Target, the DRBM domain of RNA-binding protein OPG065 from Vaccinia virus: NPVTVINEYCQITRRDWSFRIESVGPSNSPTFYACVDIDGRVFDKADGKSKRDAKNNAAKLAVDKLLG

Starting nanobody (VHH), numbered sequentially along the chain: QVQLQESGGGLVQPGGSLRLSCAASGFTIRDNNMYWVRQAPEKGLEWVSVILEGSNTAYYADSVKGRFTVSRDNAKNTLYLQMNSLKPEDAAQYYCAKVQEDSSGNPRAVRGQGTQVTVSS

Folding the sequences together gives this model.
């Protein structure tokens, strides 16, 4: 689970992290965008049909950059 | 009850090698993601490597990739970091670590006292 990896990385390195989330499009069918922010370092944006999907996709991009 | 003890640090010349050990008690290394991190004086903690639970899959920070190798011996419940081609920039206190849940279910880092690596110039 990429979100778990981000959380563990930040616990181990004593860093703060969060998701930045926005929705775009009509209120009945929005597209959600998310990116990971670790101590001000903003990772690549990802989208999803739900906030959960956008977060998971963004976390995967961040893990790939941090560990890849 | 969960404890980690790092050892194997010391003084080495640039280009030299060291092997760090991390003896674990109170938990099984195979069942946990295990981390190496390091801290130079007056600097923040820098992630070095991880070896994933249940596998030998490992990842490394770009600054050490190709020079360091993390491994574990499940029979001895011990984590290792083989460090080759050491540079002055690698000098730091090295820690092994894991994350576990506290009594409230919140993730918490657990690490040992560390072992010092010094690279003479």
């Amino acid at each position: 689970n990429p979100v778990t990896v981000i959380n563990e990385y930040c616990q181990i390195t004593r860093r703060d992290w969060s998701f930045r989330i926005e929705s775009v499009g009509p209120s009945n069918s929005p597209t959600f965008y998310a990116c990971v922010d670790i101590d001000g370092r903003v990772f690549d944006k990802a989208d999803g049909k739900s906030k959960r999907d956008a977060k998971n996709n963004a976390a995967k991009l961040a893990v790939d950059k941090l560990l890849g | 009850q969960v404890q980690l003890q790092e050892s194997g640090g010391g003084l080495v010349q640039p280009g030299g090698s060291l092997r760090l050990s991390c003896a674990a008690s109170g938990f099984t290394i195979r069942d946990n993601n295990m981390y190496w991190v390091r801290q130079a004086p007056e600097k923040g903690l820098e992630w070095v490597s991880v070896i994933l639970e249940g596998s030998n899959t490992a990842y490394y920070a770009d600054s050490v990739k190709g020079r360091f190798t993390v491994s574990r011996d499940n029979a001895k419940n011990t984590l290792y970091l083989q460090m080759n081609s050491l540079k002055p920039e690698d000098a730091a206190q090295y820690y092994c670590a894991k994350v576990q849940e506290d009594s409230s279910g919140n993730p918490r880092a657990v690490r040992g006292q560390g072992t010092q690596v010094t690279v003479s110039s």

All structures and effects on binding here were a prediction model's estimates, presumably reasonable but not measured.

## Variant 1: Y35I and A97L

With Y35I in the binder's CDR1 and A97L in its CDR3, predicted binding was weaker than for the starting design. The pair replaced an aromatic ring with a branched aliphatic group and enlarged an alanine. Neither design could be placed reliably on the target, so contacts offered no explanation. The starting design remained the template, the best design so far and the base for the next mutation.

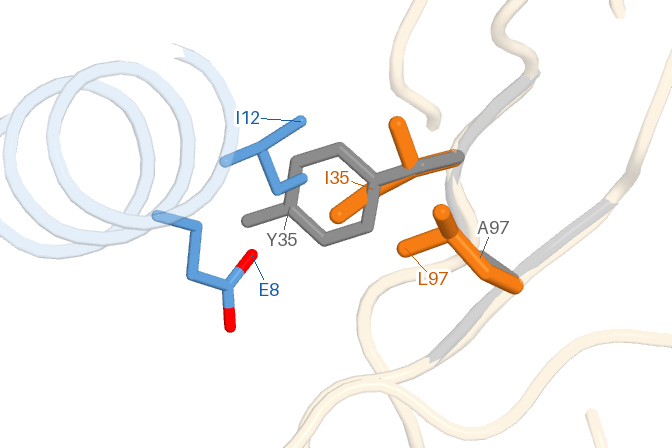
Y35I and A97L near target E8 and I12, with the old binder laid onto the new pose, old side chains in gray, new ones in orange and target residues in blue. In every panel, a dashed line is a polar contact in that particular model; the text follows the consensus of the predictions, so the two can differ.

## Variant 2: N33H

N33H in CDR1 left predicted affinity about the same. The binding mode was as uncertain with an imidazole ring as with the small amide, and the mutation was not kept.

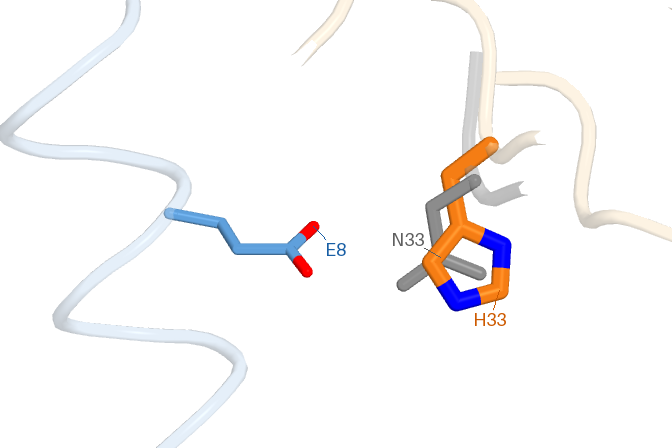
N33H beside target E8.

## Variant 3: Y35I and A109V

Combining Y35I with A109V in CDR3 ranked worse than the template. Again there was no dependable structure to interpret. Both losing variants so far had Y35I, which suggested that the tyrosine mattered, although each carried a second mutation that could have contributed.

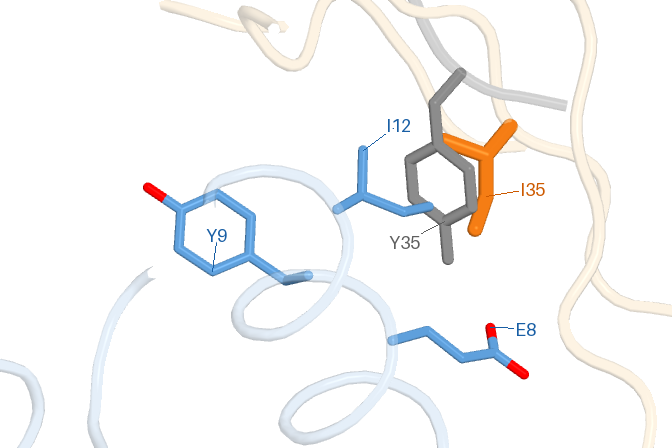
Y35I with target E8, Y9 and I12.

## Variant 4: V99T

V99T in CDR3 was predicted to stabilize the complex. The binder now took up a credible position, with T99 hydrogen bonding to target E8 and resting against both E8 and I12, one helical turn apart. Threonine has nearly the shape of valine but replaces a methyl with a hydroxyl, which plausibly suited a spot between a carboxylate and a hydrophobic side chain. This variant became the template.

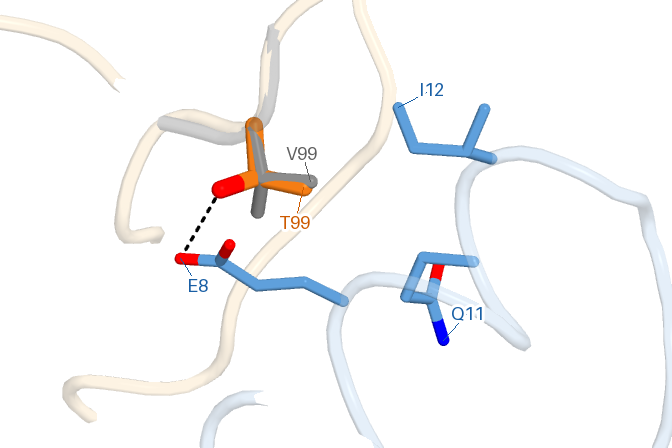
V99T with target E8, Q11 and I12.

## Variant 5: P107Y

The CDR3 mutation P107Y made no appreciable difference to predicted binding. Proline had lain against target N7 and Q11, whereas tyrosine only grazed these polar helix residues. Elsewhere, binder Y35 gained contact with target E8, and binder R111 with target R14. The gains and losses may have cancelled out, and the template kept P107.

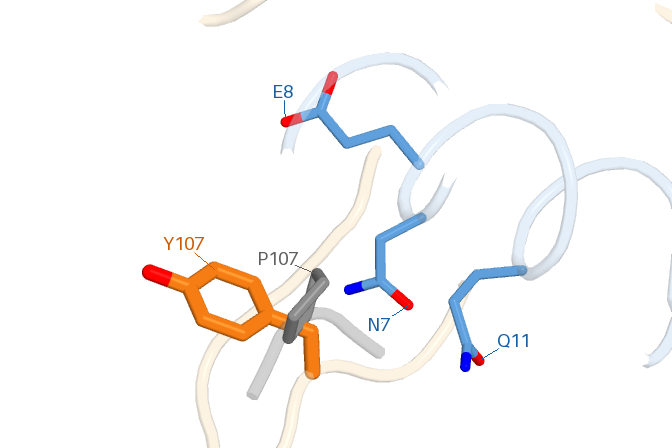
P107Y near target N7, E8 and Q11.

## Variant 6: Y59V

Predicted affinity was lower with Y59V in CDR2. The template's tyrosine leaned on target L67, and with valine the binder no longer had a well-defined placement. A short, branched side chain probably could not reach the leucine that the ring had covered, and Y59 was retained.

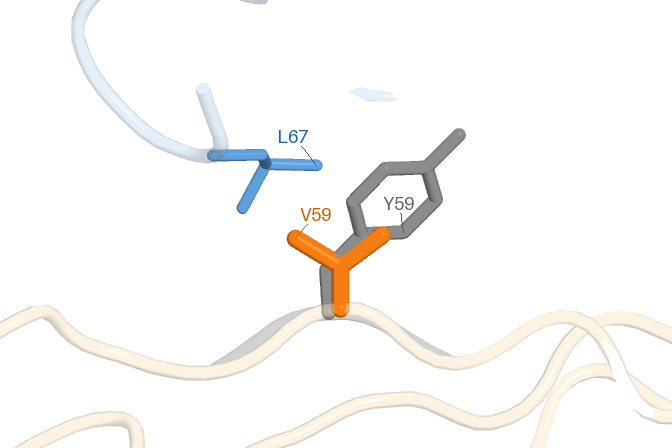
Y59V beside target L67.

## Variant 7: L52F and T99V

L52F in CDR2, together with the reversion T99V in CDR3, gave stronger predicted binding. L52 had made no consistent contact, but F52 reached target L67. V99 still touched target E8, though without threonine's hydrogen bond or its contact with I12, and binder Y35 also settled against E8.

This variant became the template. It differed from the starting design only by L52F, so the advance over the start belonged to phenylalanine, whose larger ring presumably reached hydrophobic surface that leucine missed. Whether the reversion itself helped or hurt was not isolated.

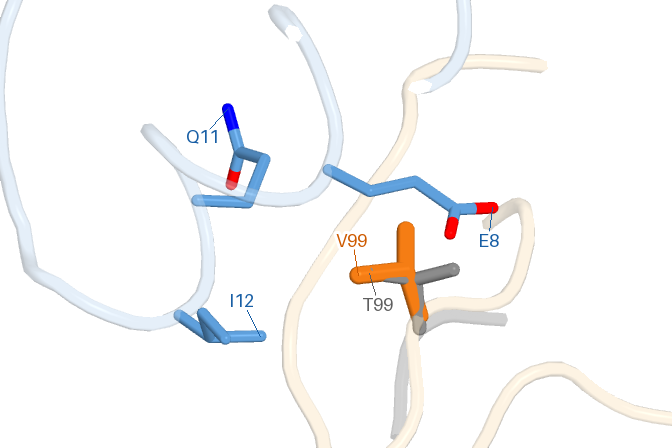
T99V with target E8, Q11 and I12.

## Variant 8: R30S

R30S in CDR1 ranked slightly better. Neither arginine nor serine held a lasting contact with the target, so the interface did not explain the small gain. The mutation was carried forward, giving a template with R30S and L52F. In its modelled complex, binder F52 lay against target V5 rather than L67.

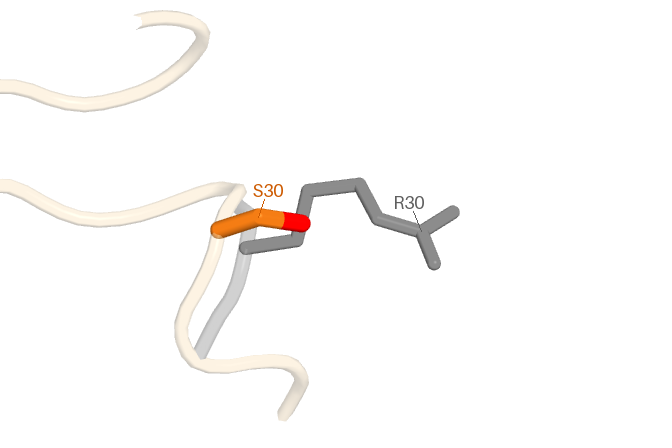
R30S, with no target residue close enough to be drawn.

## Variant 9: A109P

Predicted affinity was essentially unchanged by A109P in CDR3. Alanine had contacted target I12, while proline met the neighboring Q11 and binder A97 picked up a contact with I12. This handover may have kept the hydrophobic side chain covered, offsetting any cost. The template stayed as it was.

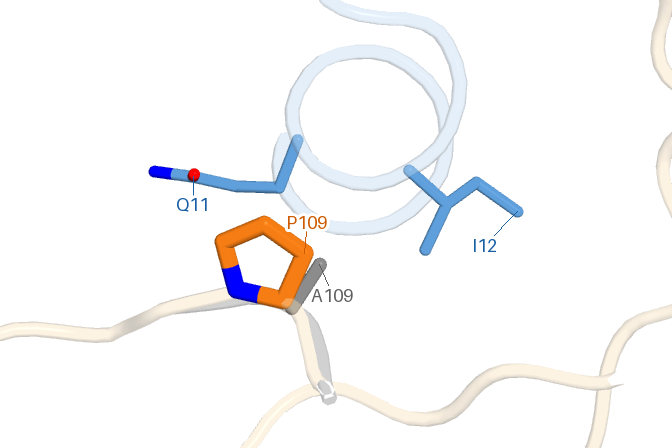
A109P near target Q11 and I12.

## Variant 10: F52L and Q100Y

The reversion F52L, paired with Q100Y in CDR3, was predicted to destabilize the complex severely. The ring that had rested on target V5 was gone, and the binder's position became uncertain. Q100 had had no regular partner on the target. Loss of phenylalanine was the likelier cause given variant 7, but an effect of the bulky tyrosine on CDR3 could not be excluded.

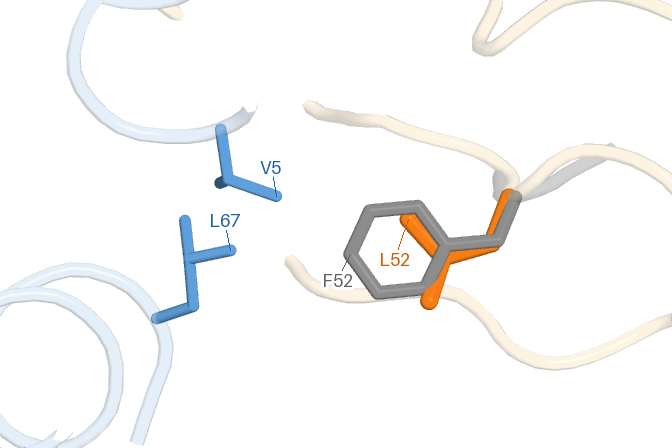
F52L with target V5 and L67.

## Variant 11: V99R

V99R in CDR3 made predicted binding far weaker. Valine had sat against target E8, and no reliable arrangement emerged with arginine. Although arginine can form a salt bridge with glutamate, it needs room to do so. Its long side chain was probably too large for a site that had accepted valine and threonine.

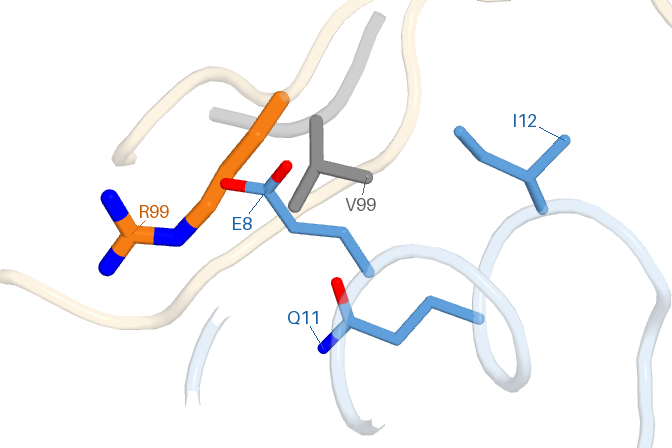
V99R with target E8, Q11 and I12.

## Variant 12: N33Y and V99I

A variant carrying N33Y in CDR1 and V99I in CDR3 ranked far worse. Both original residues had engaged target E8, N33 through a hydrogen bond and V99 through packing. With both enlarged, the binder lacked a trustworthy placement. Crowding around the glutamate was a reasonable explanation, though this variant alone could not divide the blame.

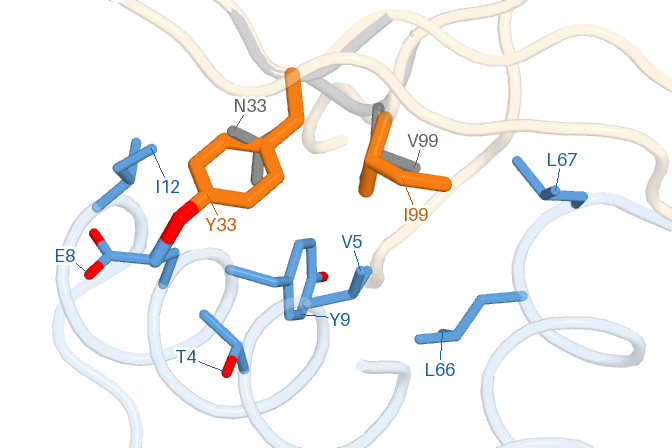
V99I and N33Y, with the old binder laid onto the new pose, among target residues including V5, E8, Y9, I12 and L67.

## Variant 13: F52L and A109P

Together, F52L and A109P were expected to hurt binding greatly. L52 did not maintain the contact with target V5, and binder V50 came away from target L67. Proline again shifted position 109 from target I12 to Q11. CDR3 also gained contacts, from A97 and V99 to I12 and from P107 to Q11, but these did not rescue the design.

Since A109P alone had been neutral, the comparison with variant 9 pointed to F52L. The aromatic ring appeared to hold CDR2 against the target's hydrophobic surface.

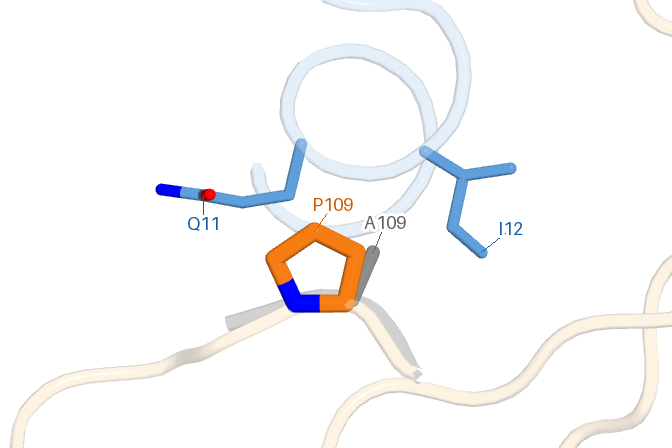
A109P beside target Q11 and I12.

## Variant 14: V99I

On its own, V99I lowered predicted affinity sharply. Isoleucine touched target Q11 and I12 as well as E8, and binder A97 also reached I12. However, binder Y35 lost its packing against E8, and binder V50 lost target L67. One extra methylene seemed enough to shift the binder, trading useful CDR1 and CDR2 contacts for less valuable ones in CDR3. V99I could therefore have accounted for the result of variant 12 without any effect of N33Y.

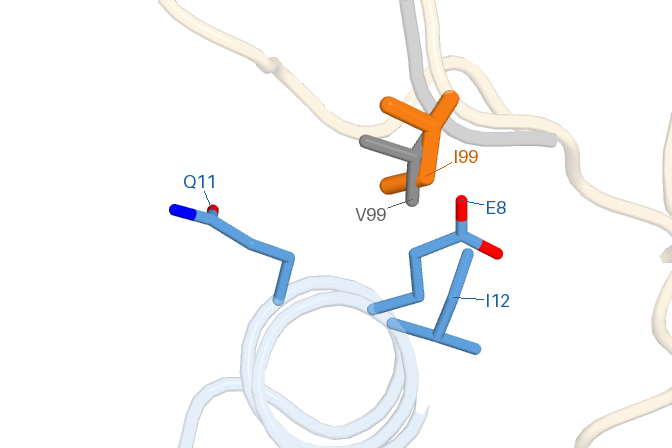
V99I with target E8, Q11 and I12.

## Variant 15: Y59F

Y59F in CDR2 weakened predicted binding. Both rings lay against target L67, so the contacts did not account for the difference. The tyrosine hydroxyl may have helped orient the ring or suited a solvent-exposed edge. Taken with Y59V, this suggested that hydrophobicity alone was not enough here.

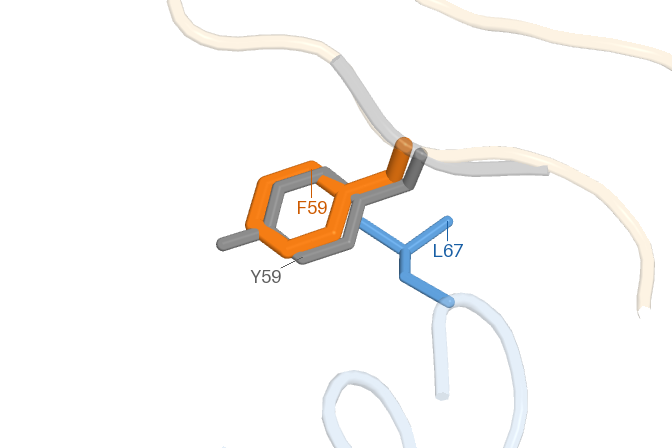
Y59F beside target L67.

## Variant 16: N33Q

The complex was predicted to be much less stable with N33Q in CDR1. Asparagine had hydrogen bonded to target E8, whereas the glutamine variant had no clear binding mode. Both residues carry an amide, so the likely problem was length: an added methylene could have pushed the donor out of position or crowded its neighbors.

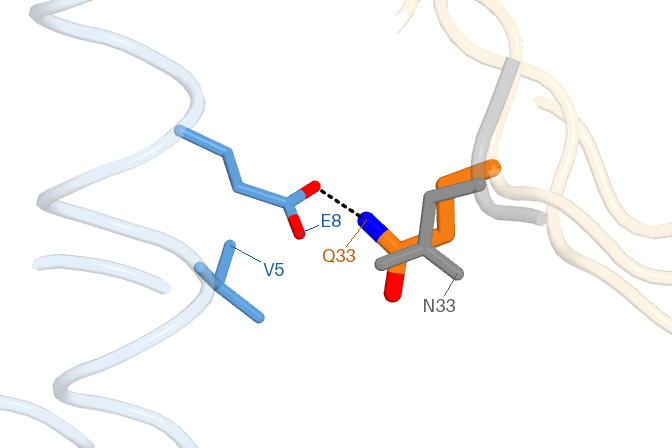
N33Q near target V5 and E8.

## Variant 17: V50I

V50I in CDR2 ranked worse than the template. Valine had fitted against target L67, but isoleucine, despite its size, only brushed it. The larger side chain may have adopted a different orientation or nudged CDR2 away, and V50 was kept.

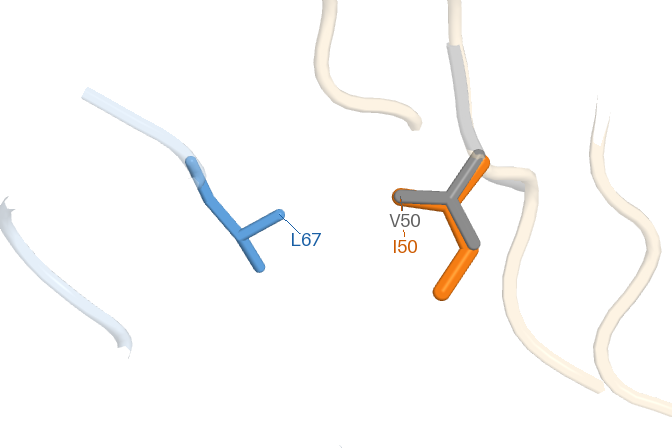
V50I beside target L67.

## Variant 18: Y35L

Predicted binding was far weaker with Y35L in CDR1. Tyrosine had hydrogen bonded to target E8 while lying against both E8 and I12, and with leucine the binder could not be positioned with any certainty. Leucine is shorter and has no hydroxyl, so it probably could not serve both the charged and the hydrophobic partner. This agreed with the earlier losses involving Y35I.

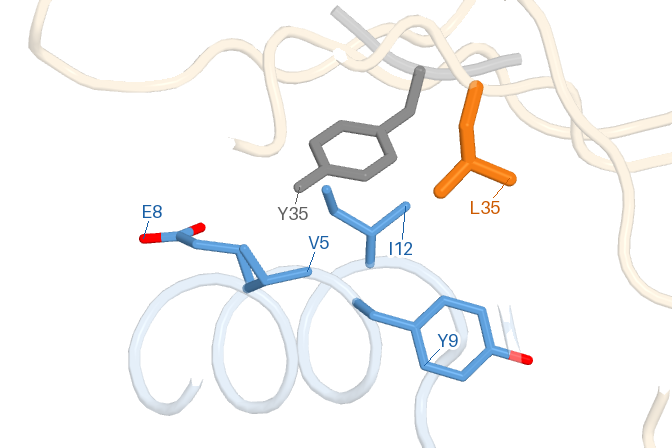
Y35L with target V5, E8, Y9 and I12.

## Final design

The best design was variant 8, which carried R30S and L52F: QVQLQESGGGLVQPGGSLRLSCAASGFTISDNNMYWVRQAPEKGLEWVSVIFEGSNTAYYADSVKGRFTVSRDNAKNTLYLQMNSLKPEDAAQYYCAKVQEDSSGNPRAVRGQGTQVTVSS

It ranked far better than the starting design, and its predicted interface was moderately confident.

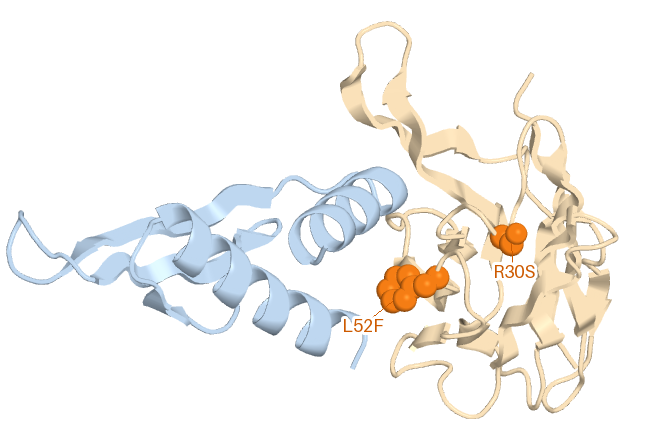
The whole final complex, with the target in pale blue, the binder in pale orange and the side chains changed by R30S and L52F as orange spheres.

## What the predictions favored

The modelled interface centered on target E8 and the hydrophobic helix residues V5, I12 and L67. Around E8, the predictions favored hydrogen bond donors of the appropriate length: a short amide at binder position 33 and a tyrosine at 35, which also covered I12. Position 99 needed a compact side chain. Valine served in the final design, and threonine helped alongside L52 but was never tried with F52.

In CDR2, the clearest gain came from phenylalanine at 52, which contacted target V5 in the final complex. Target L67 was best served by valine at 50 and tyrosine at 59. Elsewhere, serine at 30 gave a slight, unexplained benefit, and the single mutations at 107 and 109 were tolerated without gain.

The binder's framework also took part, although no variant tested it. V37 met target I12, L45 met T13 and R14, W47 met Y9 and L67, and K65 hydrogen bonded to the backbone of target G68. Binder R111 lay near target R14, a possible source of charge repulsion.

The predictions argued against enlarging binder position 99 or 50, extending N33 to glutamine, replacing the rings at 35, 52 or 59 with aliphatic groups, and removing the hydroxyl of Y59. They favored keeping those aromatic residues, with small side chains at 33, 50 and 99, where even one added methylene was expected to hurt.